# Designing a minibinder for a RelE/ParE family toxin

The target is a type II toxin-antitoxin system RelE/ParE family toxin from an unclassified Campylobacter.

Target sequence: MRKITYNSRFESEILGIVEFIARRDGFARAEKLYNEIYAKIAKIPYMPFAYRLDPMANDKNTRDLIYKGFVVPFYISSDKIEILGIYKANLWSGGQNYDMP

Starting binder sequence: QSKLDKVLRRLLSYFPDQDPEDAEAFLPFLLRILRRQAFYAEDLLESTDDEEERKRLEEALRVIKEAIEEAIEQMAIIEEALAEEHRRRRRRQ

Folding the sequences together gives this model.
Amino acid sequence: MRKITYNSRFESEILGIVEFIARRDGFARAEKLYNEIYAKIAKIPYMPFAYRLDPMANDKNTRDLIYKGFVVPFYISSDKIEILGIYKANLWSGGQNYDMP
Amino acid sequence: QSKLDKVLRRLLSYFPDQDPEDAEAFLPFLLRILRRQAFYAEDLLESTDDEEERKRLEEALRVIKEAIEEAIEQMAIIEEALAEEHRRRRRRQ
């Protein structure tokens, strides 16, 4: 199975989501969501090409995990799954920001 | 200030206003998150040749390490608040 790596953008963005949920719904809910997102990510290497094509990437190797309104774009290489970021669905053209500086 | 720095400051600012028992439960989790991010940033720095990405990682690591220190300080403050509450309850018995 391919190894999972995390882009630093994802690490920053997941912390922002934890803060948002903690403020809105409390600390227990934030911890639960954090753990659930990582659990879903851990399943990606089983069938990585079964996930939705990222509509902004126009690339068969860039796919989205979608969970509870959050989008987790990832890139499939020969030996790795790179987690590119995480964002709330449909607010901004976020896909381009994580692919190209 | 980076987005990461702003998020961390907001998370840490909640704890003076929360029930100490709830804050005490969440701060160890927050510390685990921060240590994971520091470890990952250090690992990426060892393998990254791009100067702009290295610069971003170094700044992120600095911010994360500062947040770890602040989280440890907040834990100490909350632990003292809980200890004082227990002493007050004992004196009232």
């Amino acid at each position: 199975m391919r190894k999972i790596t995390y882009n630093s953008r994802f690490e920053s963005e997941i912390l922002g989501i934890v803060e948002f949920i903690a403020r809105r719904d409390g600390f227990a809910r934030a911890e639960k969501l954090y753990n659930e997102i990582y659990a879903k990510i851990a399943k990606i290497p089983y069938m990585p090409f079964a996930y939705r094509l990222d509509p902004m990437a126009n690339d068969k190797n860039t796919r989205d995990l979608i969970y509870k309104g959050f989008v987790v774009p990832f890139y499939i290489s020969s030996d790795k799954i790179e987690i590119l970021g995480i964002y709330k669905a449909n607010l901004w053209s976020g896909g381009q920001n994580y692919d190209m500086p | 200030q980076s987005k990461l720095d702003k998020v961390l400051r907001r998370l840490l600012s909640y704890f003076p206003d929360q029930d100490p028992e709830d804050a005490e439960a969440f701060l160890p989790f927050l510390l685990r998150i921060l240590r994971r991010q520091a470890f990952y940033a250090e690992d990426l720095l060892e393998s990254t040749d791009d100067e702009e990405e290295r610069k971003r990682l170094e700044e992120a690591l600095r911010v994360i390490k500062e947040a770890i220190e602040e989280a440890i300080e907040q834990m100490a403050i909350i632990e003292e608040a809980l200890a004082e509450e227990h002493r007050r309850r004992r004196r009232r018995q």

All structures here are predictions, and every effect on binding is computed from them rather than measured.

## Round 1

Q: What do the replacements A23V/F26L in the binder's second helix and L57Y in its third do?

A: They are predicted to impair binding. Neither the starting design nor this variant has a reliable placement on the target, so contacts cannot explain the difference.

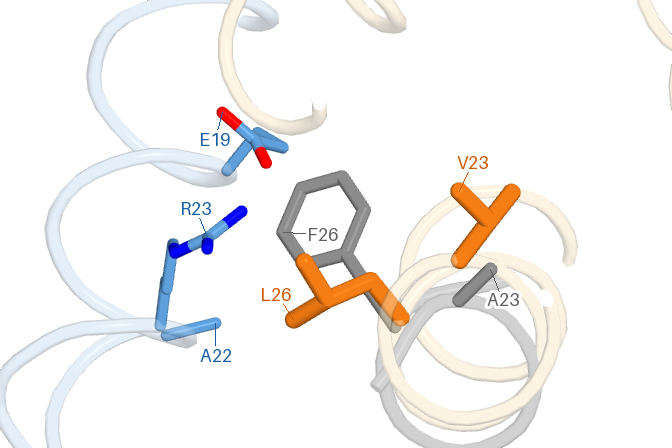
Binder replacements F26L/A23V near target E19, A22 and R23, with the old binder laid onto the new pose, old side chains in gray, new ones in orange and target residues in blue. Dashes in these pictures mark polar contacts in a single prediction; the text follows the consensus of the predictions, so the two can differ.

## Round 2

Q: How does the starting binder respond to L8V/R10N in the first helix and Q18L in the following loop?

A: The calculation disfavors them. They shorten a hydrophobic side chain, remove a positive charge and make a loop residue nonpolar, but the binding mode remains too uncertain to interpret.

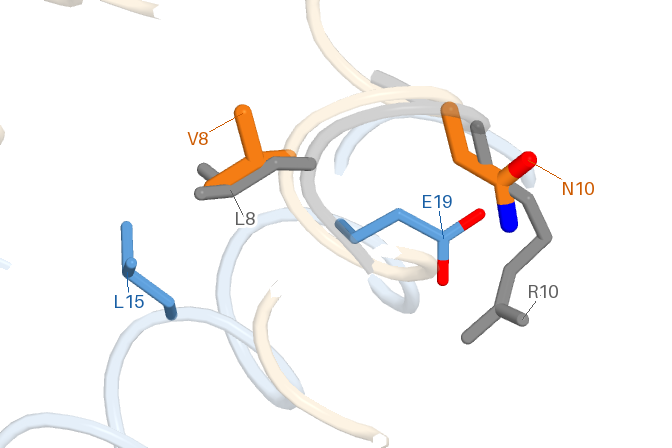
Binder R10N/L8V with target L15 and E19.

## Round 3

Q: What happens with L11F/F15A, both in the binder's first helix?

A: This pair is predicted to impair binding. It effectively moves an aromatic ring one turn along the helix, and still no dependable complex emerges. The starting design stays.

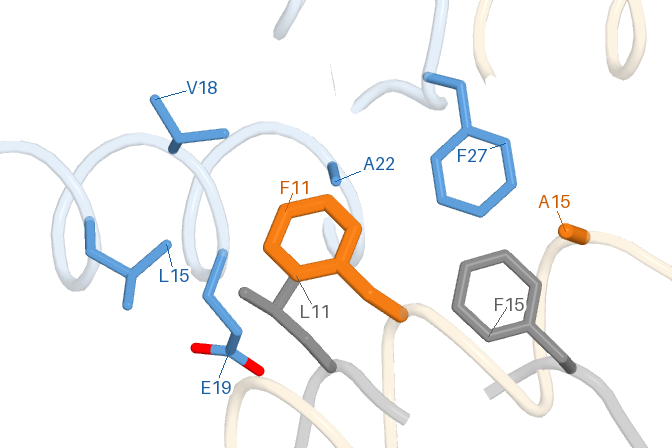
Binder L11F/F15A with target L15, V18, E19, A22 and F27.

## Round 4

Q: What comes of Y14M in the binder's first helix and A25G in its second?

A: The calculation strongly favors them, and both are carried forward. For the first time the binder has a well-defined position. Its M14 nestles against target A22, R23 and F27, while G25 makes no consistent contact.

Flexible, nonpolar methionine may fit between these side chains better than a rigid tyrosine ring. Glycine could also help indirectly, so the credit belongs to the pair.

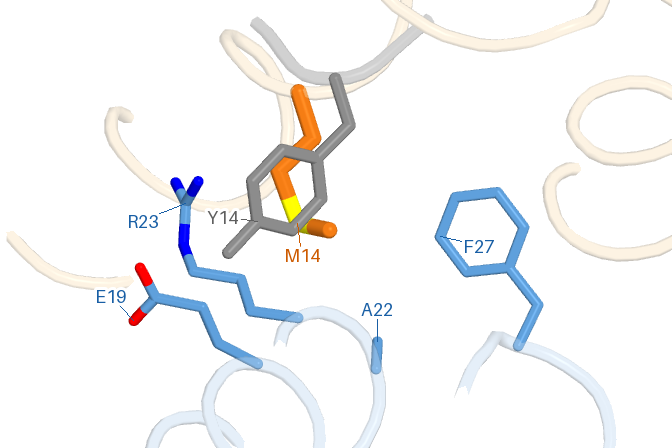
Binder Y14M with target E19, A22, R23 and F27.

## Round 5

Q: Starting from that design, what do L11H/F15V in the first helix and R36L in the second do?

A: They are predicted to impair binding severely, and the placement becomes uncertain again. In the best design so far, binder L11 rests on target L15 and E19, F15 meets target F27, and R36 hydrogen-bonds to target Y34. Histidine is more polar, valine has less reach, and leucine's side chain cannot hydrogen-bond. Any of these could contribute.

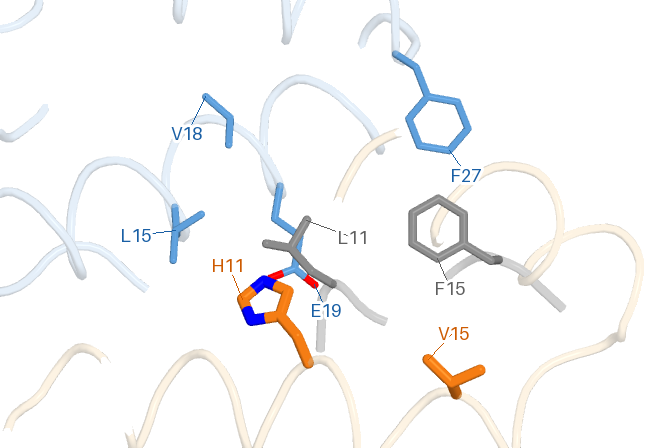
Binder L11H/F15V with target L15, V18, E19 and F27.

## Round 6

Q: How do two tyrosines, F26Y/R32Y, fare in the binder's second helix?

A: They are strongly disfavored by the calculation, leaving no trustworthy pose. Binder F26 lies against target F27 before the change, and R32 forms a salt bridge with target E31. The replacements add a hydroxyl at a hydrophobic contact and swap a charge for a bulky ring, but their effects cannot be separated.

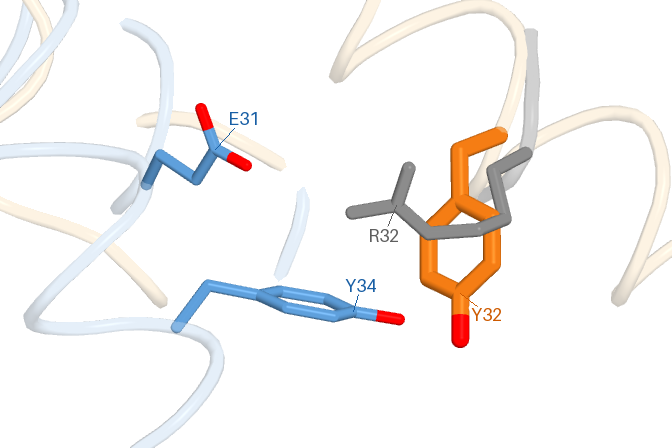
Binder R32Y near target E31 and Y34, with the variant laid onto the earlier design's pose.

## Round 7

Q: What is the effect of L4R in the binder's first helix and L44K in its second?

A: They are predicted to improve binding, and both join the best design so far. Binder L4 only grazes target S12 and L15, whereas R4 hydrogen-bonds to target S8, forms a salt bridge with E11 and lies along L15. Binder L44 has no regular partner, but K44 donates a hydrogen bond to the backbone of target Y6.

Long, positive side chains seem to suit this polar end of the site. Their gains apparently outweigh the hydrogen bonds lost from binder Q37 to target E11 and from binder Y40 to the target Y6 backbone.

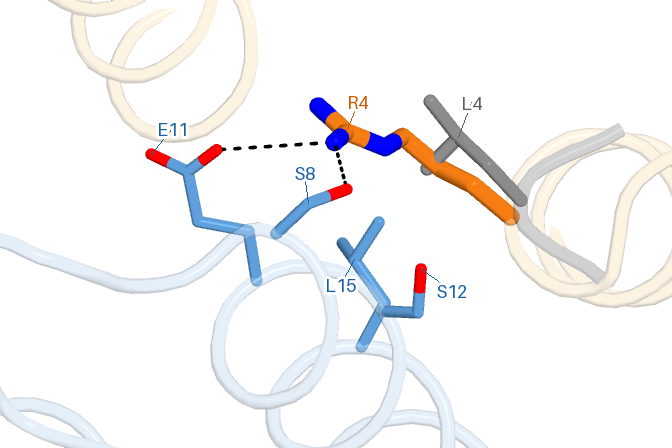
Binder L4R with target S8, E11, S12 and L15.

## Round 8

Q: What follows from L8W in the binder's first helix and I33Y/Q37W in its second?

A: A large impairment of binding is predicted, with no reliable docking. Beforehand, binder L8 touches target L15 and I33 touches target Y34. Binder Q37 fits against target E11 and L15 and hydrogen-bonds to the E11 backbone. Large rings may crowd surfaces that already meet closely.

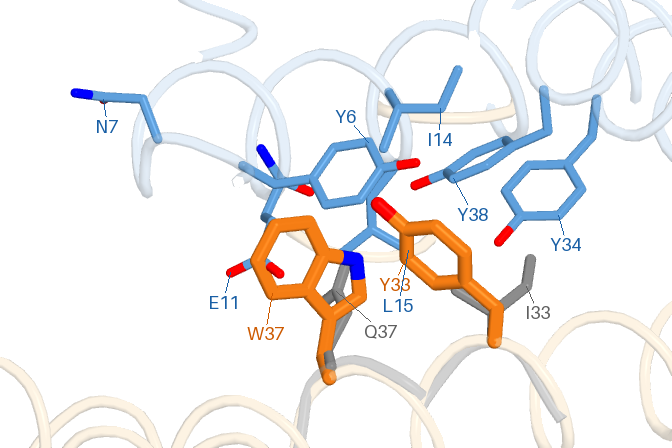
Binder Q37W/I33Y near target Y6, N7, E11, I14, L15, Y34 and Y38, with the variant laid onto the earlier design's pose.

## Round 9

Q: How about L11K in the binder's first helix with D22Y in its second?

A: The calculation strongly disfavors the pair, and the pose becomes unreliable. Binder L11 sits against target E19, and D22 only brushes target F27. Lysine beside a glutamate and tyrosine beside a phenylalanine both sound compatible, but no such pairing can be established here. A nearby partner does not guarantee a fit.

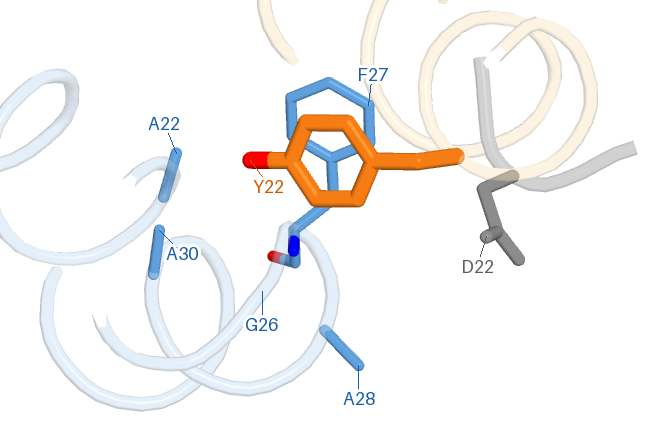
Binder D22Y near target A22, G26, F27, A28 and A30, with the variant laid onto the earlier design's pose.

## Round 10

Q: What do L8F in the binder's first helix and I33T/K44Q in its second bring?

A: Binding is predicted to be greatly impaired, and the binder has no settled position. The replacements enlarge the side chain facing target L15, make the one against target Y34 smaller and more polar, and shorten and neutralize the donor to the target Y6 backbone. None can be blamed individually.

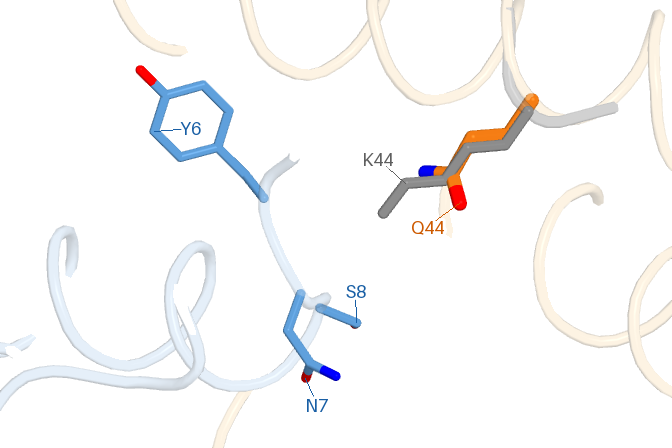
Binder K44Q near target Y6, N7 and S8, with the variant laid onto the earlier design's pose.

## Round 11

Q: What if L8F comes with R4Q, also in the binder's first helix, and D22G in the second?

A: This set is heavily disfavored by the calculation, again without a credible pose. Glutamine cannot reproduce the salt bridge from binder R4 to target E11. Phenylalanine may crowd target L15, and glycine, replacing a marginal contact with target F27, may loosen the binder's helix.

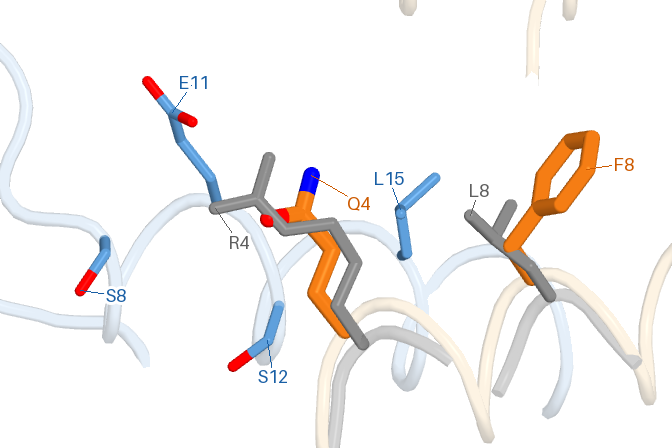
Binder R4Q/L8F with target S8, E11, S12 and L15.

## Round 12

Q: How does the binder fare with V7T/Y40N/E69A, in its first, second and third helices respectively?

A: The combination is predicted to improve binding, and all three replacements are carried forward. Binder N40 hydrogen-bonds to target E11, where Y40 had leaned on target Y6. Binder T7 keeps valine's contact with target L15 but loses that with G16, and binder K3 leaves target S12. Position 69 has no lasting contact in either form.

An amide donor suits glutamate, making N40 a plausible source of the gain, though it is not tested alone.

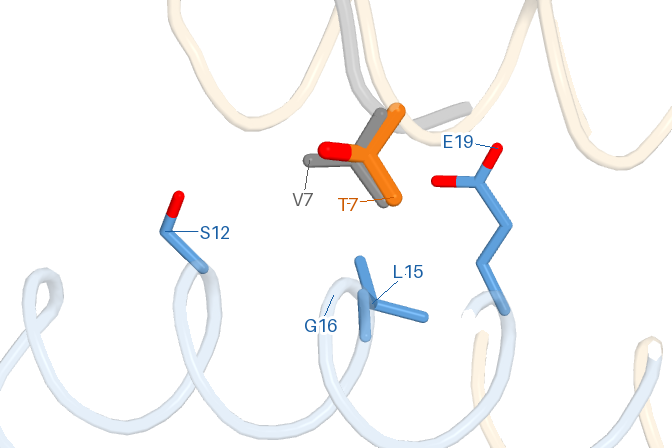
Binder V7T with target S12, L15, G16 and E19.

## Round 13

Q: What do L8M in the binder's first helix and Q18L in the loop do to this design?

A: The calculation disfavors them. Binder M8 touches target L15 as leucine does, but L18 scarcely reaches target F27, which Q18 contacts well. Binder R4 loses its hydrogen bond to target S8 and its contact with L15, and binder D22 leaves target F27. New nonpolar contacts from binder L11 and F29 apparently do not compensate.

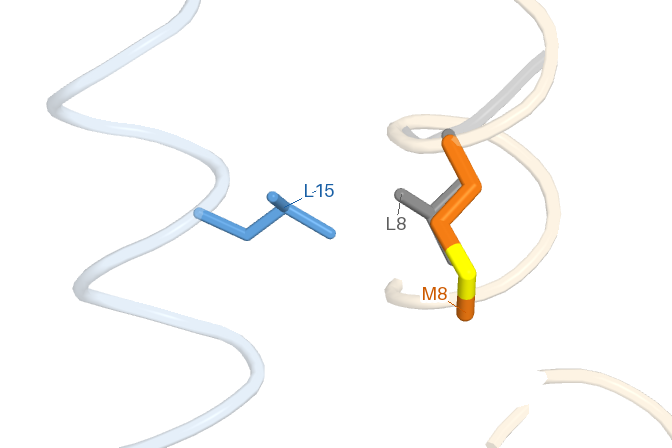
Binder L8M with target L15.

## Round 14

Q: What happens when Q18L is combined with E24D in the binder's second helix and D49S in a later loop?

A: These are predicted to impair binding. Binder L18 does rest on target F27 this time, and positions 24 and 49 have no steady partner before or after. Binder I33 gains target V18, but M14 loses target A22, and F15 and D22 lose target F27. Leucine at 18 may disturb the fit around F27, although it is never tried by itself.

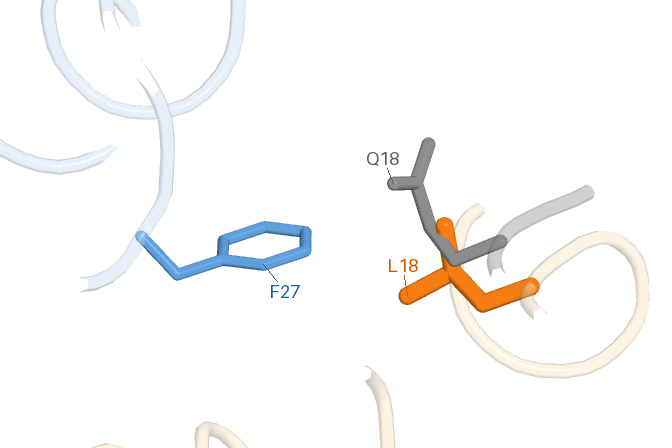
Binder Q18L with target F27.

## Round 15

Q: What is the result of R32Q in the binder's second helix and E73A in its third?

A: Predicted binding is essentially unchanged, and the best design so far stays. Binder Q32 gives up arginine's salt bridge with target E31, while position 73 has no consistent contact either way. The bridge seems to contribute little, perhaps because water competes for exposed charges.

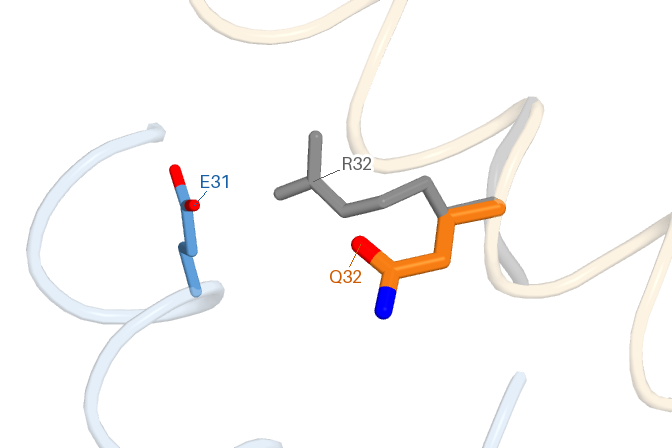
Binder R32Q with target E31.

## Round 16

Q: And R32Q with R91G, near the end of the binder's third helix?

A: The calculation is indifferent to the pair, and neither is kept. The bridge to target E31 disappears again, and binder position 91 makes no regular contact. This repeat suggests that the loss in round 6 comes from one or both added tyrosines rather than from the missing bridge.

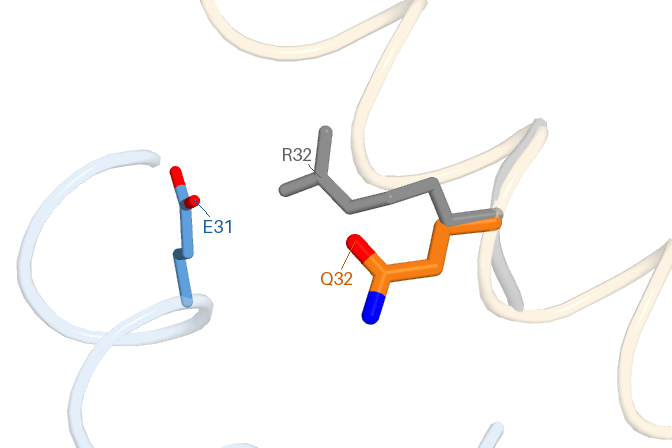
Binder R32Q with target E31.

## Round 17

Q: What do the neighboring replacements R10E/L11W do in the binder's first helix?

A: They are predicted to impair binding sharply. Binder R10 forms a salt bridge with target E19, whereas E10 puts a like charge beside it, though its backbone hydrogen bond to target R23 survives.

Binder W11 extends leucine's contact with target E19 to L15 and V18, and hydrogen-bonds to the L15 backbone. Binder F26 and F29 also gain contacts, but M14 loses target A22 and F27, and F15 loses F27. Repulsion and a shifted fit probably outweigh the additions.

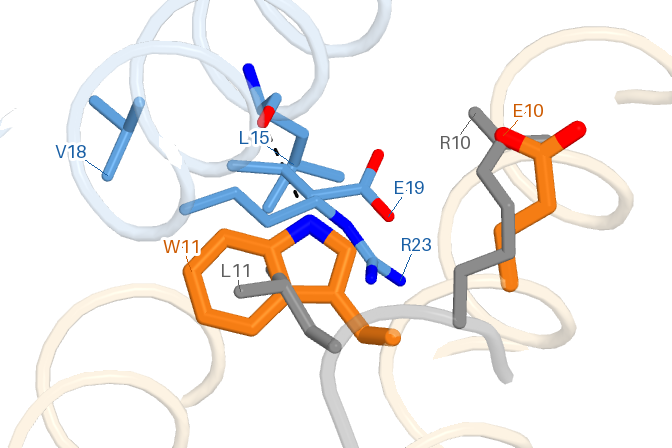
Binder L11W/R10E with target L15, V18, E19 and R23.

## Round 18

Q: How do R4H in the binder's first helix and N40A in its second fare?

A: Together they are strongly disfavored by the calculation. Binder H4 retains the contacts with target S12 and L15 but loses arginine's hydrogen bond to S8 and salt bridge with E11. Binder A40 hardly reaches target E11 and cannot replace asparagine's hydrogen bond. Binder R36 picks up a salt bridge to target E11, but this appears insufficient to replace the original polar network.

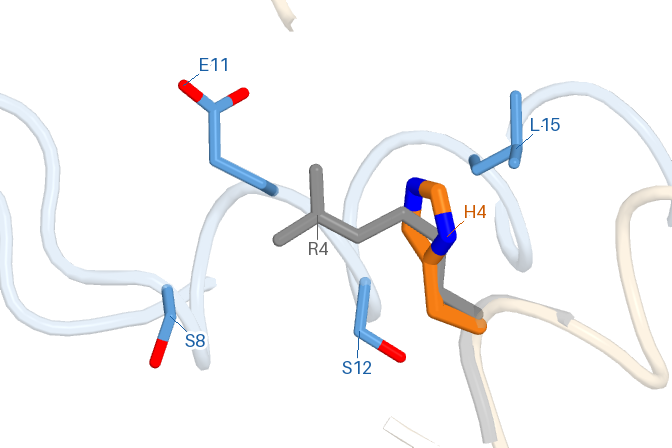
Binder R4H with target S8, E11, S12 and L15.

## Round 19

Q: What is the effect of R10Y in the binder's first helix and A23L in its second?

A: The prediction is for much impaired binding. Binder Y10 lies against target E19 and R23, but the salt bridge to E19 and the backbone hydrogen bond to R23 are gone. Binder L23 reaches target F27 more fully than alanine, and binder F26 gains target V18. As in round 17, extra nonpolar contact does not seem to make up for losing R10.

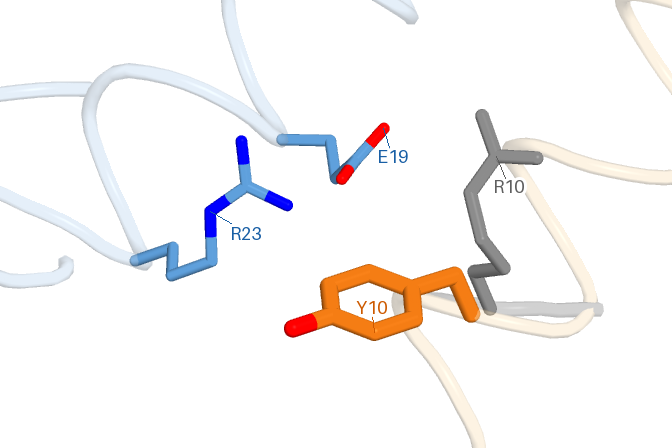
Binder R10Y with target E19 and R23.

## What the predictions favor

The best design overall comes from round 12 and carries L4R/V7T/Y14M/A25G/Y40N/L44K/E69A. The calculation strongly favors it over the start and models its interface with confidence.

Final binder sequence: QSKRDKTLRRLLSMFPDQDPEDAEGFLPFLLRILRRQAFNAEDKLESTDDEEERKRLEEALRVIKEAIAEAIEQMAIIEEALAEEHRRRRRRQ

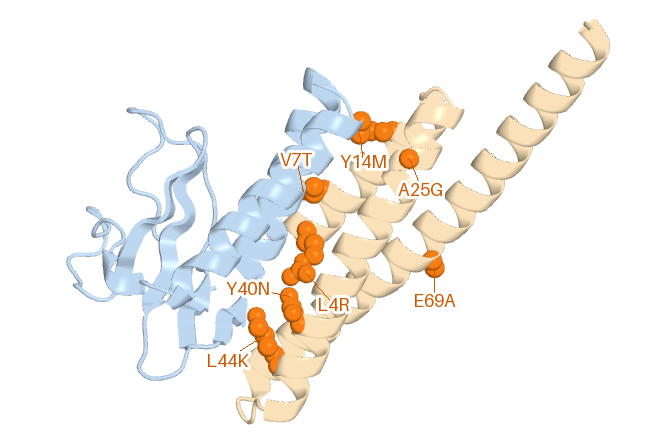
The whole final complex, with the target in pale blue, the binder in pale orange and side chains that differ from the start as orange spheres.

At the polar end of the site, the predictions favor positive charges and hydrogen-bond donors: binder R4 for target S8 and E11, N40 and Q37 for target E11, and K44 for the target Y6 backbone. Farther along, target E19 is best served by a positive partner, binder R10.

Nonpolar contacts favor moderate size and close fit. Binder T7 and L8 meet target L15, L11 rests on target E19, and flexible M14 fits against target A22, R23 and F27. Binder F15 and F26 supply aromatic rings around target F27, with polar Q18 and D22 alongside. Binder F29 and I33 cover target Y34, to which R36 hydrogen-bonds. The salt bridge from binder R32 to target E31 appears dispensable.

The predictions argue against removing the charge at binder position 4 or 10, placing an acid beside target E19, or adding bulky rings where the surfaces already meet. Every variant that replaces binder L8, L11 or Q18 is disfavored too. Because replacements always come in groups, these preferences are inferences rather than isolated effects.